The target is putative odorant binding protein 2 from Apocrita.

Target sequence: MSGQSLLLLALGIFLPHCLAGTRPSFVSDKMIATAASVVNACQMQTGVATADIESVRNGQWPDTMELKCYMYCLWEQFGLIDEKRELSLNGMLTFFQRIPAYRVEVEKAINECKALATGDTCEYAYTFNKCYAERSPRTYYLF

Starting binder sequence: NPLDNLPPKQRKRFLKLFFFFVFFGVSEEDFEEYKKLASSPEELEMVEEYEEFMKFMKENGLL

Backbone model:
């Protein structure tokens, strides 16, 4: 290995490190910064490990109550829970019914996962999110 | 964060729209197509709310 090859390997190590934590293209740095106060509040409230959140982004689904309640806390903070403490997506489904370009995938995933998800509050959020991520991975991201 | 300074009801509405925009992968192009199709009072209210949201987010550098 020449000295030039060793320099390229060192740069390659930094490049993979700089690419580590890459997120879907629809999630910008500004969106992450915008969500930071919500994320911080829900991490503090639930005690979820950052590693568990990162695992979900990598397709793993730790079976911990802290992670499940973190997912429910995010739903509460984003105004997705109605006064009966149930998931309410009605306005969003109306939007998808009017835009045929990808409506079928998202609407189908939401409807199937509302029927398949089980449990109360934290458990429901986990089972719904897992179901949705399996059916529509290109539109799912956990903050 | 400018969102944290909004009245609580408006903050929750904007966070819901933020989640909708991000979580479901809705582009501005997708919304412009929705706007062309919107006709019911509920749909037109959504358009108005989204435009208010986008103005706030862009003016504050949040998107």
């Amino acid at each position: 290995m020449s000295g030039q090859s060793l320099l390229l390997l060192a740069l390659g190590i930094f490049l993979p490190h700089c690419l580590a934590g890459t997120r879907p293209s629809f999630v910008s740095d500004k969106m992450i910064a915008t969500a930071a106060s919500v994320v911080n509040a829900c991490q503090m409230q639930t005690g979820v490990a950052t590693a568990d959140i990162e695992s979900v982004r990598n397709g793993q689904w730790p079976d911990t109550m802290e992670l499940k309640c973190y997912m429910y806390c995010l739903w509460e903070q984003f105004g997705l829970i109605d006064e009966k403490r149930e998931l309410s997506l009605n306005g969003m489904l109306t939007f998808f019914q009017r835009i045929p370009a990808y409506r079928v995938e998202v609407e189908k995933a939401i409807n199937e996962c509302k029927a398949l998800a089980t449990g109360d509050t934290c458990e429901y959020a986990y089972t719904f999110n897992k179901c949705y991520a399996e059916r529509s991975p290109r539109t799912y991201y956990l903050f | 964060n400018p969102l944290d300074n909004l009245p609580p009801k408006q903050r929750k509405r904007f966070l819901k729209l933020f989640f909708f925009f991000v979580f479901f992968g809705v582009s501005e192009e997708d919304f412009e197509e929705y706007k062309k199709l919107a006709s019911s009072p509920e749909e037109l209210e959504m358009v108005e709310e989204y435009e208010e949201f986008m103005k706030f987010m862009k003016e504050n550098g949040l998107l």

Every structure and outcome here is computed by a prediction model, and none has been measured in an assay.

## Lys16 to isoleucine

What happens with isoleucine in place of Lys16, in the binder's first helix? Computed binding drops sharply. The lysine lies against the target's Leu80 and Met92, whereas the mutant cannot be placed on the target with confidence. A short, branched side chain may be a poor substitute for lysine's long, flexible one.

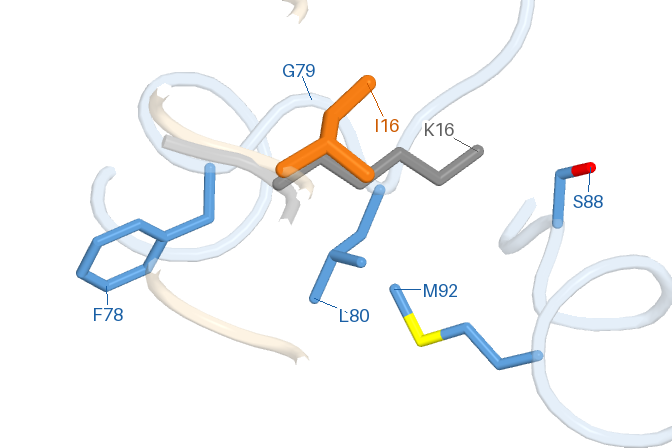
Isoleucine in place of Lys16 near the target's Leu80 and Met92, with the old side chain gray, the new one orange and target residues blue. Throughout, dashed lines are the polar contacts of just the one model drawn; the discussion ignores those that don't recur across predictions.

## Leu15 to proline

How does the binder fare with proline in place of Leu15, in the same helix? The swap is predicted to destabilize the complex. Leucine rests on the target's Val38 and Phe78, while proline only grazes Phe78. Proline also lacks the backbone hydrogen that helices use for bonding, which may add to the cost.

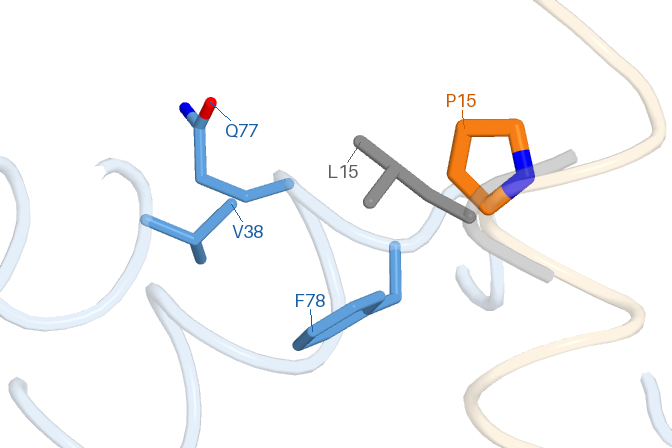
Proline in place of Leu15, with the target's Val38 and Phe78.

## Phe18 to methionine

What does methionine in place of Phe18 do, further along that helix? It gives a poorer predicted binder. The ring touches the target's Met31, Thr34, Phe78 and Phe143, and methionine keeps only Thr34. Its slender, mobile chain may fill this largely hydrophobic site too loosely.

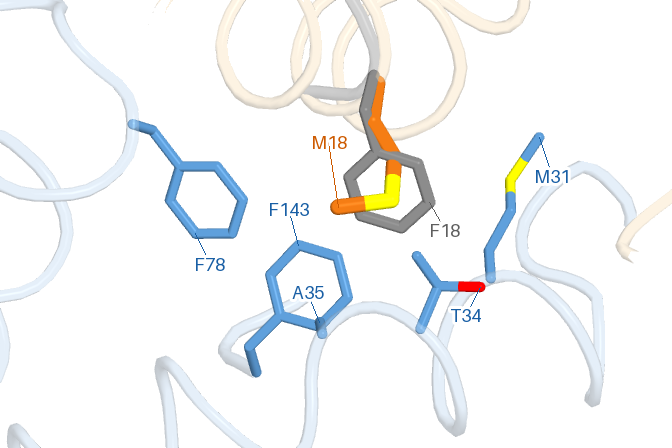
Methionine in place of Phe18, with the target's Met31, Thr34, Phe78 and Phe143.

## Phe23 to histidine

What is the effect of histidine in place of Phe23, near the end of the first helix? Computed binding goes down. Phenylalanine sits against the target's Tyr132, but histidine merely brushes the target's Phe26 and its loop from Thr139 to Tyr141. A smaller, more polar ring probably suits these aromatic surroundings less well.

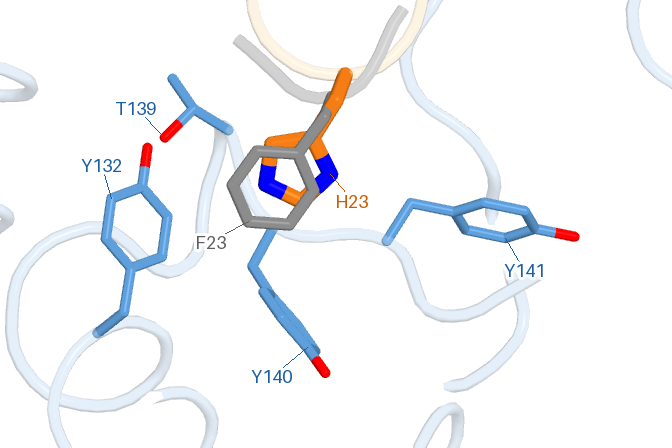
Histidine in place of Phe23, with the target's Tyr132, Thr139, Tyr140 and Tyr141.

## Phe18 to tyrosine

What about tyrosine in place of the binder's Phe18? This mutant is less likely to bind, by the model. Tyrosine stays on the target's Met31 and Thr34 and hydrogen-bonds to the Met31 backbone, but leaves Phe78 and Phe143. The binder's Phe21 and Leu63 also lose touch with that methionine, so accommodating the hydroxyl may disturb nearby packing.

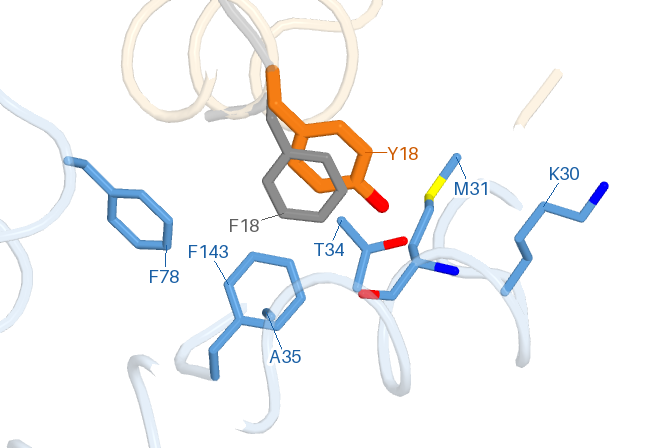
Tyrosine in place of Phe18, with the target's Met31, Thr34, Phe78 and Phe143.

## Ser39 to glutamate

What comes of glutamate in place of Ser39, in a binder loop? The swap is predicted to be neutral, and it is not kept. Serine has no steady partner on the target, while glutamate forms a salt bridge with the target's Arg98. The binder's Glu43 already pairs with that arginine in the starting design, so another acid may add little.

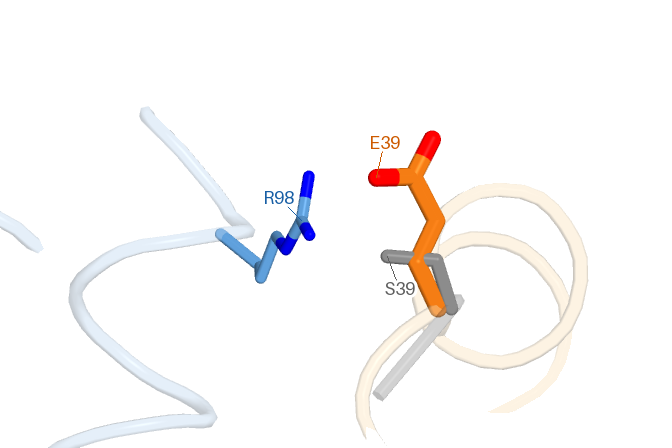
Glutamate in place of Ser39, with the target's Arg98.

## Phe19 to isoleucine

How does isoleucine in place of Phe19, in the binder's first helix, compare? Computed binding is about the same, so the starting sequence remains the best design so far. Phenylalanine contacts the target's Phe78 and Leu80, and isoleucine holds Phe78 while trading Leu80 for Phe143. One hydrophobic contact seems able to stand in for another.

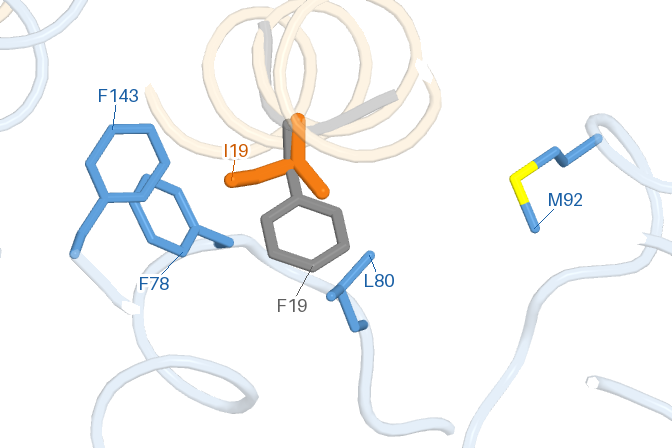
Isoleucine in place of Phe19, with the target's Phe78, Leu80 and Phe143.

## Phe19 to glutamate

And with glutamate in place of the binder's Phe19? The swap is predicted to be deleterious. Glutamate still reaches the target's Phe78 but gives up Leu80 without finding a new partner. An unpaired charge among hydrophobic side chains is the likely cost.

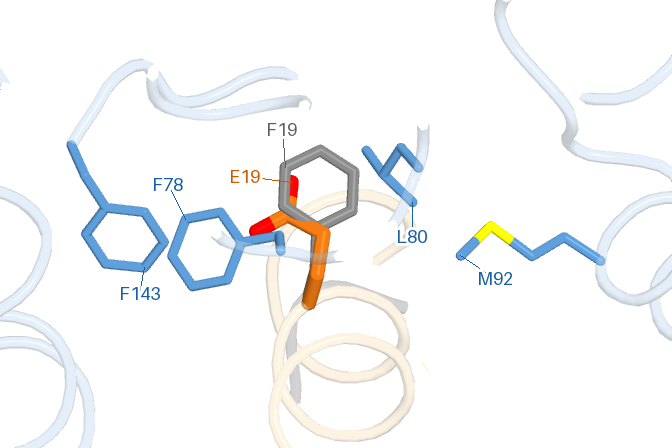
Glutamate in place of Phe19, with the target's Phe78 and Leu80.

## Leu62 to phenylalanine

What follows from phenylalanine in place of Leu62, in the binder's C-terminal tail? The mutant is far less likely to bind, by the model. Leucine leans on the target's Thr34 and hydrogen-bonds to it through its own backbone. With phenylalanine, no reliable bound arrangement emerges. The ring may be too bulky, though there are no contacts to confirm this.

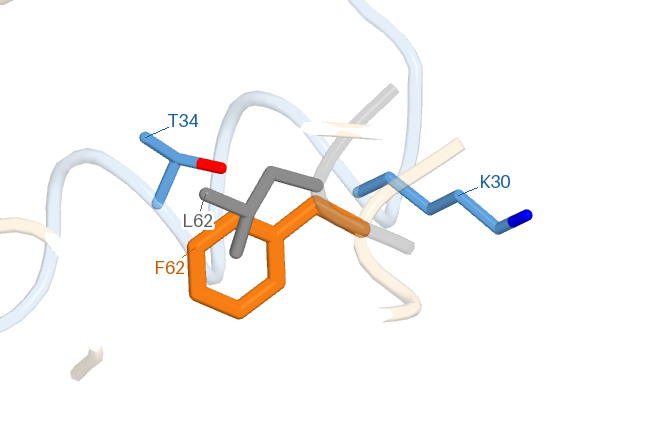
Phenylalanine in place of Leu62, with the target's Lys30 and Thr34.

## Leu62 to alanine

What does alanine in place of the binder's Leu62 do? Computed binding falls. The backbone hydrogen bond to the target's Thr34 survives, but the packing against that residue disappears. This suggests that the leucine side chain contributes something of its own.

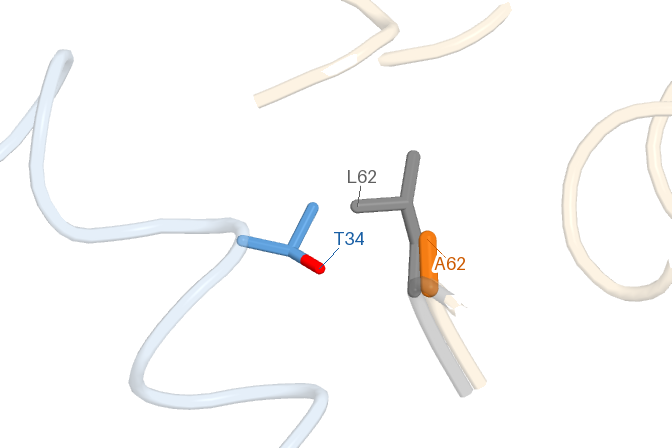
Alanine in place of Leu62, with the target's Thr34.

## Phe18 to leucine

How does leucine in place of the binder's Phe18 turn out? It is predicted to stabilize the complex, and this mutant becomes the best design so far. Leucine gives up the target's Phe78 and Phe143, keeps Met31 and Thr34, and adds Ala35 on the same target helix. Meanwhile, the binder's Phe19 picks up Phe143.

Methionine and tyrosine at this position lose the same aromatic partners, so that loss alone cannot explain their outcomes. Leucine's compact, nonpolar shape may simply fit the target helix best.

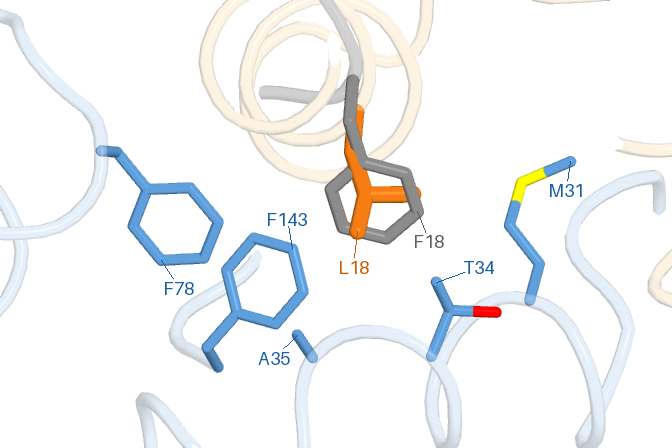
Leucine in place of Phe18, with the target's Met31, Thr34, Ala35, Phe78 and Phe143.

## Leu3 to histidine

With Leu18 carried forward, what is the effect of histidine in place of Leu3, in the binder's N-terminal loop? The swap is predicted to be strongly deleterious. Leu3 touches the target's Thr34 in the best design so far, and the mutant yields no dependable docked structure. A polar ring may be unable to reproduce that nonpolar contact.

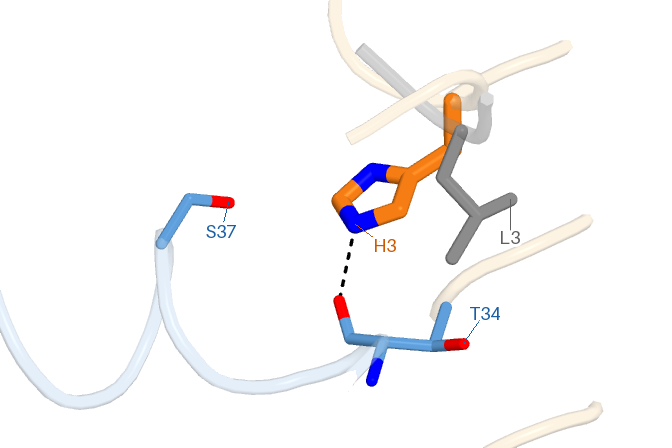
Histidine in place of Leu3, with the target's Thr34 and Ser37.

## Phe21 to tyrosine

What happens with tyrosine in place of Phe21, in the binder's first helix? The result is a poorer predicted binder. Phenylalanine only skims the target's Phe26 and Val27 here, while tyrosine settles against the target's Met31. However, the binder's Lys16, Leu18 and Phe19 lose the target's Met92, Ala35 and Phe143, respectively. The larger ring may nudge the helix out of position.

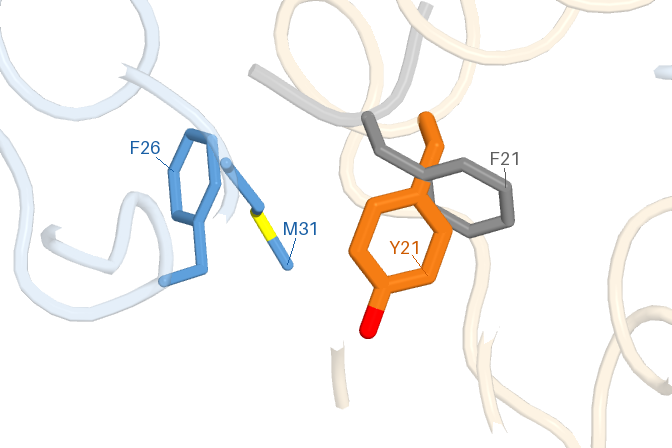
Tyrosine in place of Phe21, with the target's Phe26 and Met31.

## Phe31 to serine

How does the design respond to serine in place of Phe31, in its second helix? Computed binding goes down steeply. The binder's ring lies against the target's Phe95, and serine makes no lasting contact with the target. Losing this aromatic pairing is a plausible cause, and the binder's Phe24 also separates from the target's Tyr132.

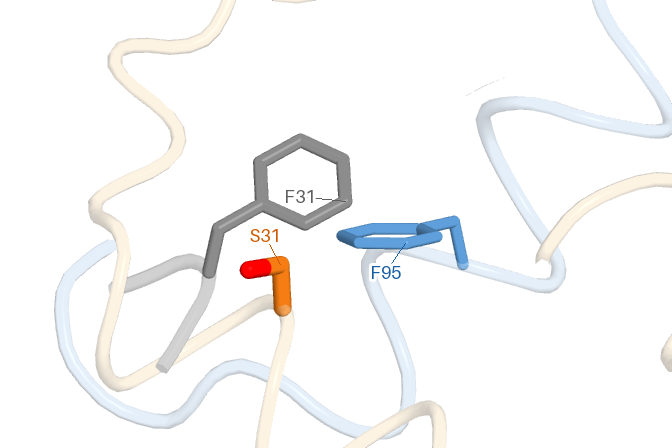
Serine in place of Phe31, with the target's Phe95.

## Phe31 to tyrosine

What about tyrosine in place of the binder's Phe31? It is predicted to destabilize the complex severely. Tyrosine still meets the target's Phe95, so the local contact does not explain the result. As with serine, the binder's Val26 loses the target's Tyr102. Both swaps introduce a hydroxyl, hinting that this position needs to stay nonpolar.

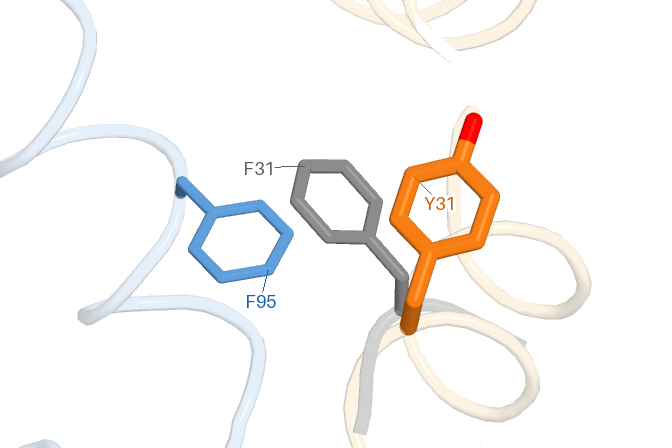
Tyrosine in place of Phe31, with the target's Phe95.

## Leu15 to threonine

What does threonine in place of the binder's Leu15 bring? The mutant is a much poorer predicted binder. Leucine covers the target's Val38 and Phe78, whereas with threonine the model finds no convincing way to dock the binder. Like proline, threonine is shorter than leucine and less suited to a helix, so both reach and helix stability may matter.

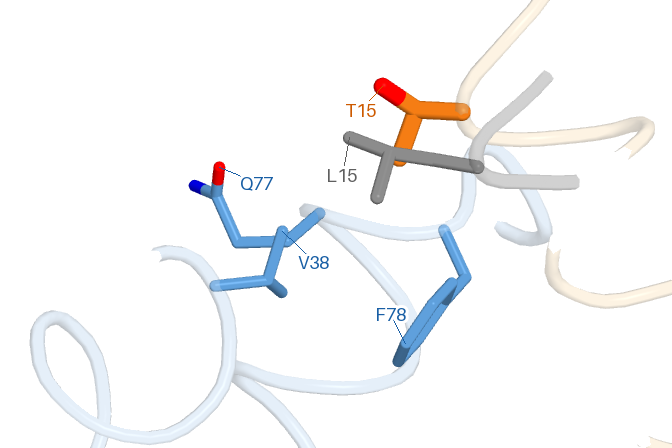
Threonine in place of Leu15, with the target's Val38 and Phe78.

## Leu62 to glutamine

How does glutamine in place of Leu62 affect the binder's tail? The swap is predicted to be deleterious. In the best design so far, the leucine's backbone hydrogen-bonds to the backbone of the target's Met31. Glutamine bonds to the target's Thr34 instead, and the binder's Met57 comes away from Met31. Together with the alanine and phenylalanine results, this suggests that a medium-sized nonpolar residue seats the tail best.

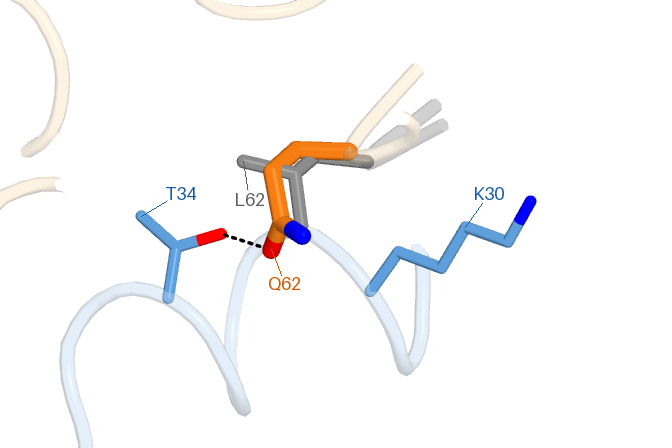
Glutamine in place of Leu62, with the target's Lys30 and Thr34.

## Phe19 to tyrosine

What results from tyrosine in place of the binder's Phe19? Computed binding goes up, making this mutant the best design so far. In the Leu18 design, phenylalanine nestles among the target's Trp75, Phe78, Leu80 and Phe143. Tyrosine turns the Trp75 contact into a hydrogen bond and keeps the rest of that packing. The binder's Lys16 also gains a backbone hydrogen bond to the target's Phe78, though the binder's Phe20 loses the target's Phe95 and Phe96.

Unlike glutamate, tyrosine offers an uncharged polar tip on a hydrophobic body, which probably explains why it suits this site.

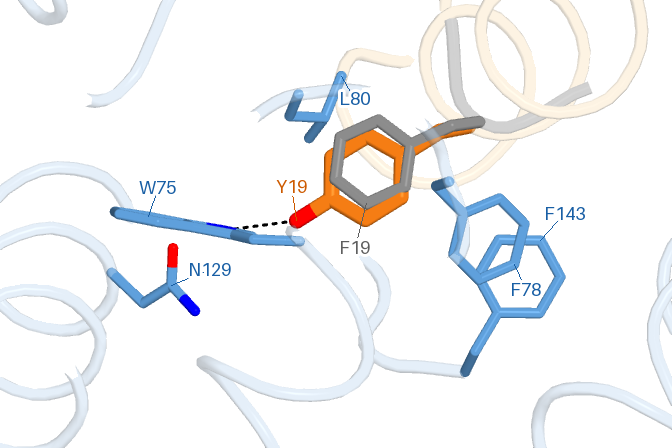
Tyrosine in place of Phe19, with the target's Trp75, Phe78, Leu80 and Phe143.

## Phe21 to methionine

With Leu18 and Tyr19 retained, what does methionine in place of the binder's Phe21 do? The swap is predicted to be beneficial, and it is kept. In this background the ring rests on the target's Met31, and methionine reaches both that residue and the target's Phe26. A salt bridge also appears between the binder's Asp30 and the target's Arg138. A flexible chain may adapt to this spot more easily than either phenylalanine or tyrosine.

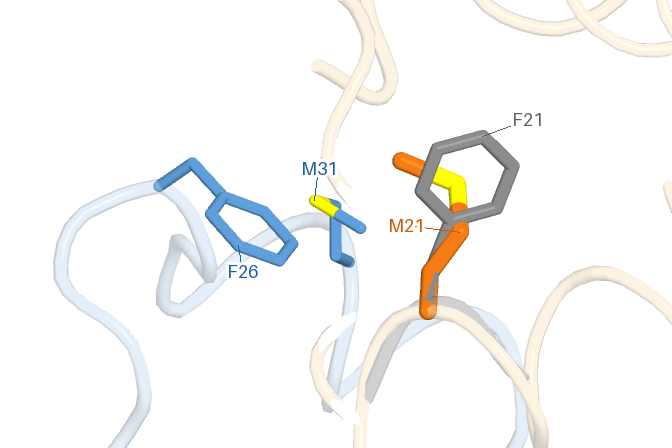
Methionine in place of Phe21, with the target's Phe26 and Met31.

## The resulting design

The best design overall combines Leu18, Tyr19 and Met21, all in the first helix. It is a far better predicted binder than the starting design, and its interface is modelled with confidence.

Final binder sequence: NPLDNLPPKQRKRFLKLLYFMVFFGVSEEDFEEYKKLASSPEELEMVEEYEEFMKFMKENGLL

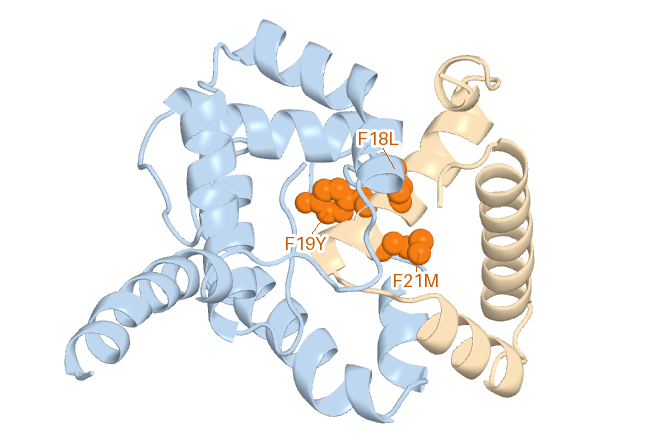
The whole final complex, with the target pale blue, the binder pale orange and the side chains that differ from the start as orange spheres.

## What this target wants

The predictions favor a mostly hydrophobic first helix with closely fitted side chains. On the binder, that means Leu15 against the target's Val38 and Phe78, compact Leu18 against its Met31 and Thr34, and flexible Met21 against its Phe26 and Met31. Binder position 19 does best with a ring that packs while hydrogen-bonding to the target's Trp75. The model also prefers keeping the binder's long Lys16 beside the target's Leu80, and its Phe23 beside the target's Tyr132.

Beyond that helix, the predictions favor Phe31 on the binder facing the target's Phe95, and leucines at binder positions 3 and 62 near the target helix that carries Thr34. An extra acid facing the target's Arg98 brings no computed gain.

In the binder, the model argues against proline or threonine at 15, isoleucine at 16, methionine at 18, a negative charge at 19, histidine at 3 or 23, serine at 31, and a small, bulky or polar replacement at 62. Tyrosine in place of phenylalanine is predicted to hurt at 18, 21 and 31, and to help only at 19, where it finds a hydrogen-bond partner while keeping its hydrophobic neighbors.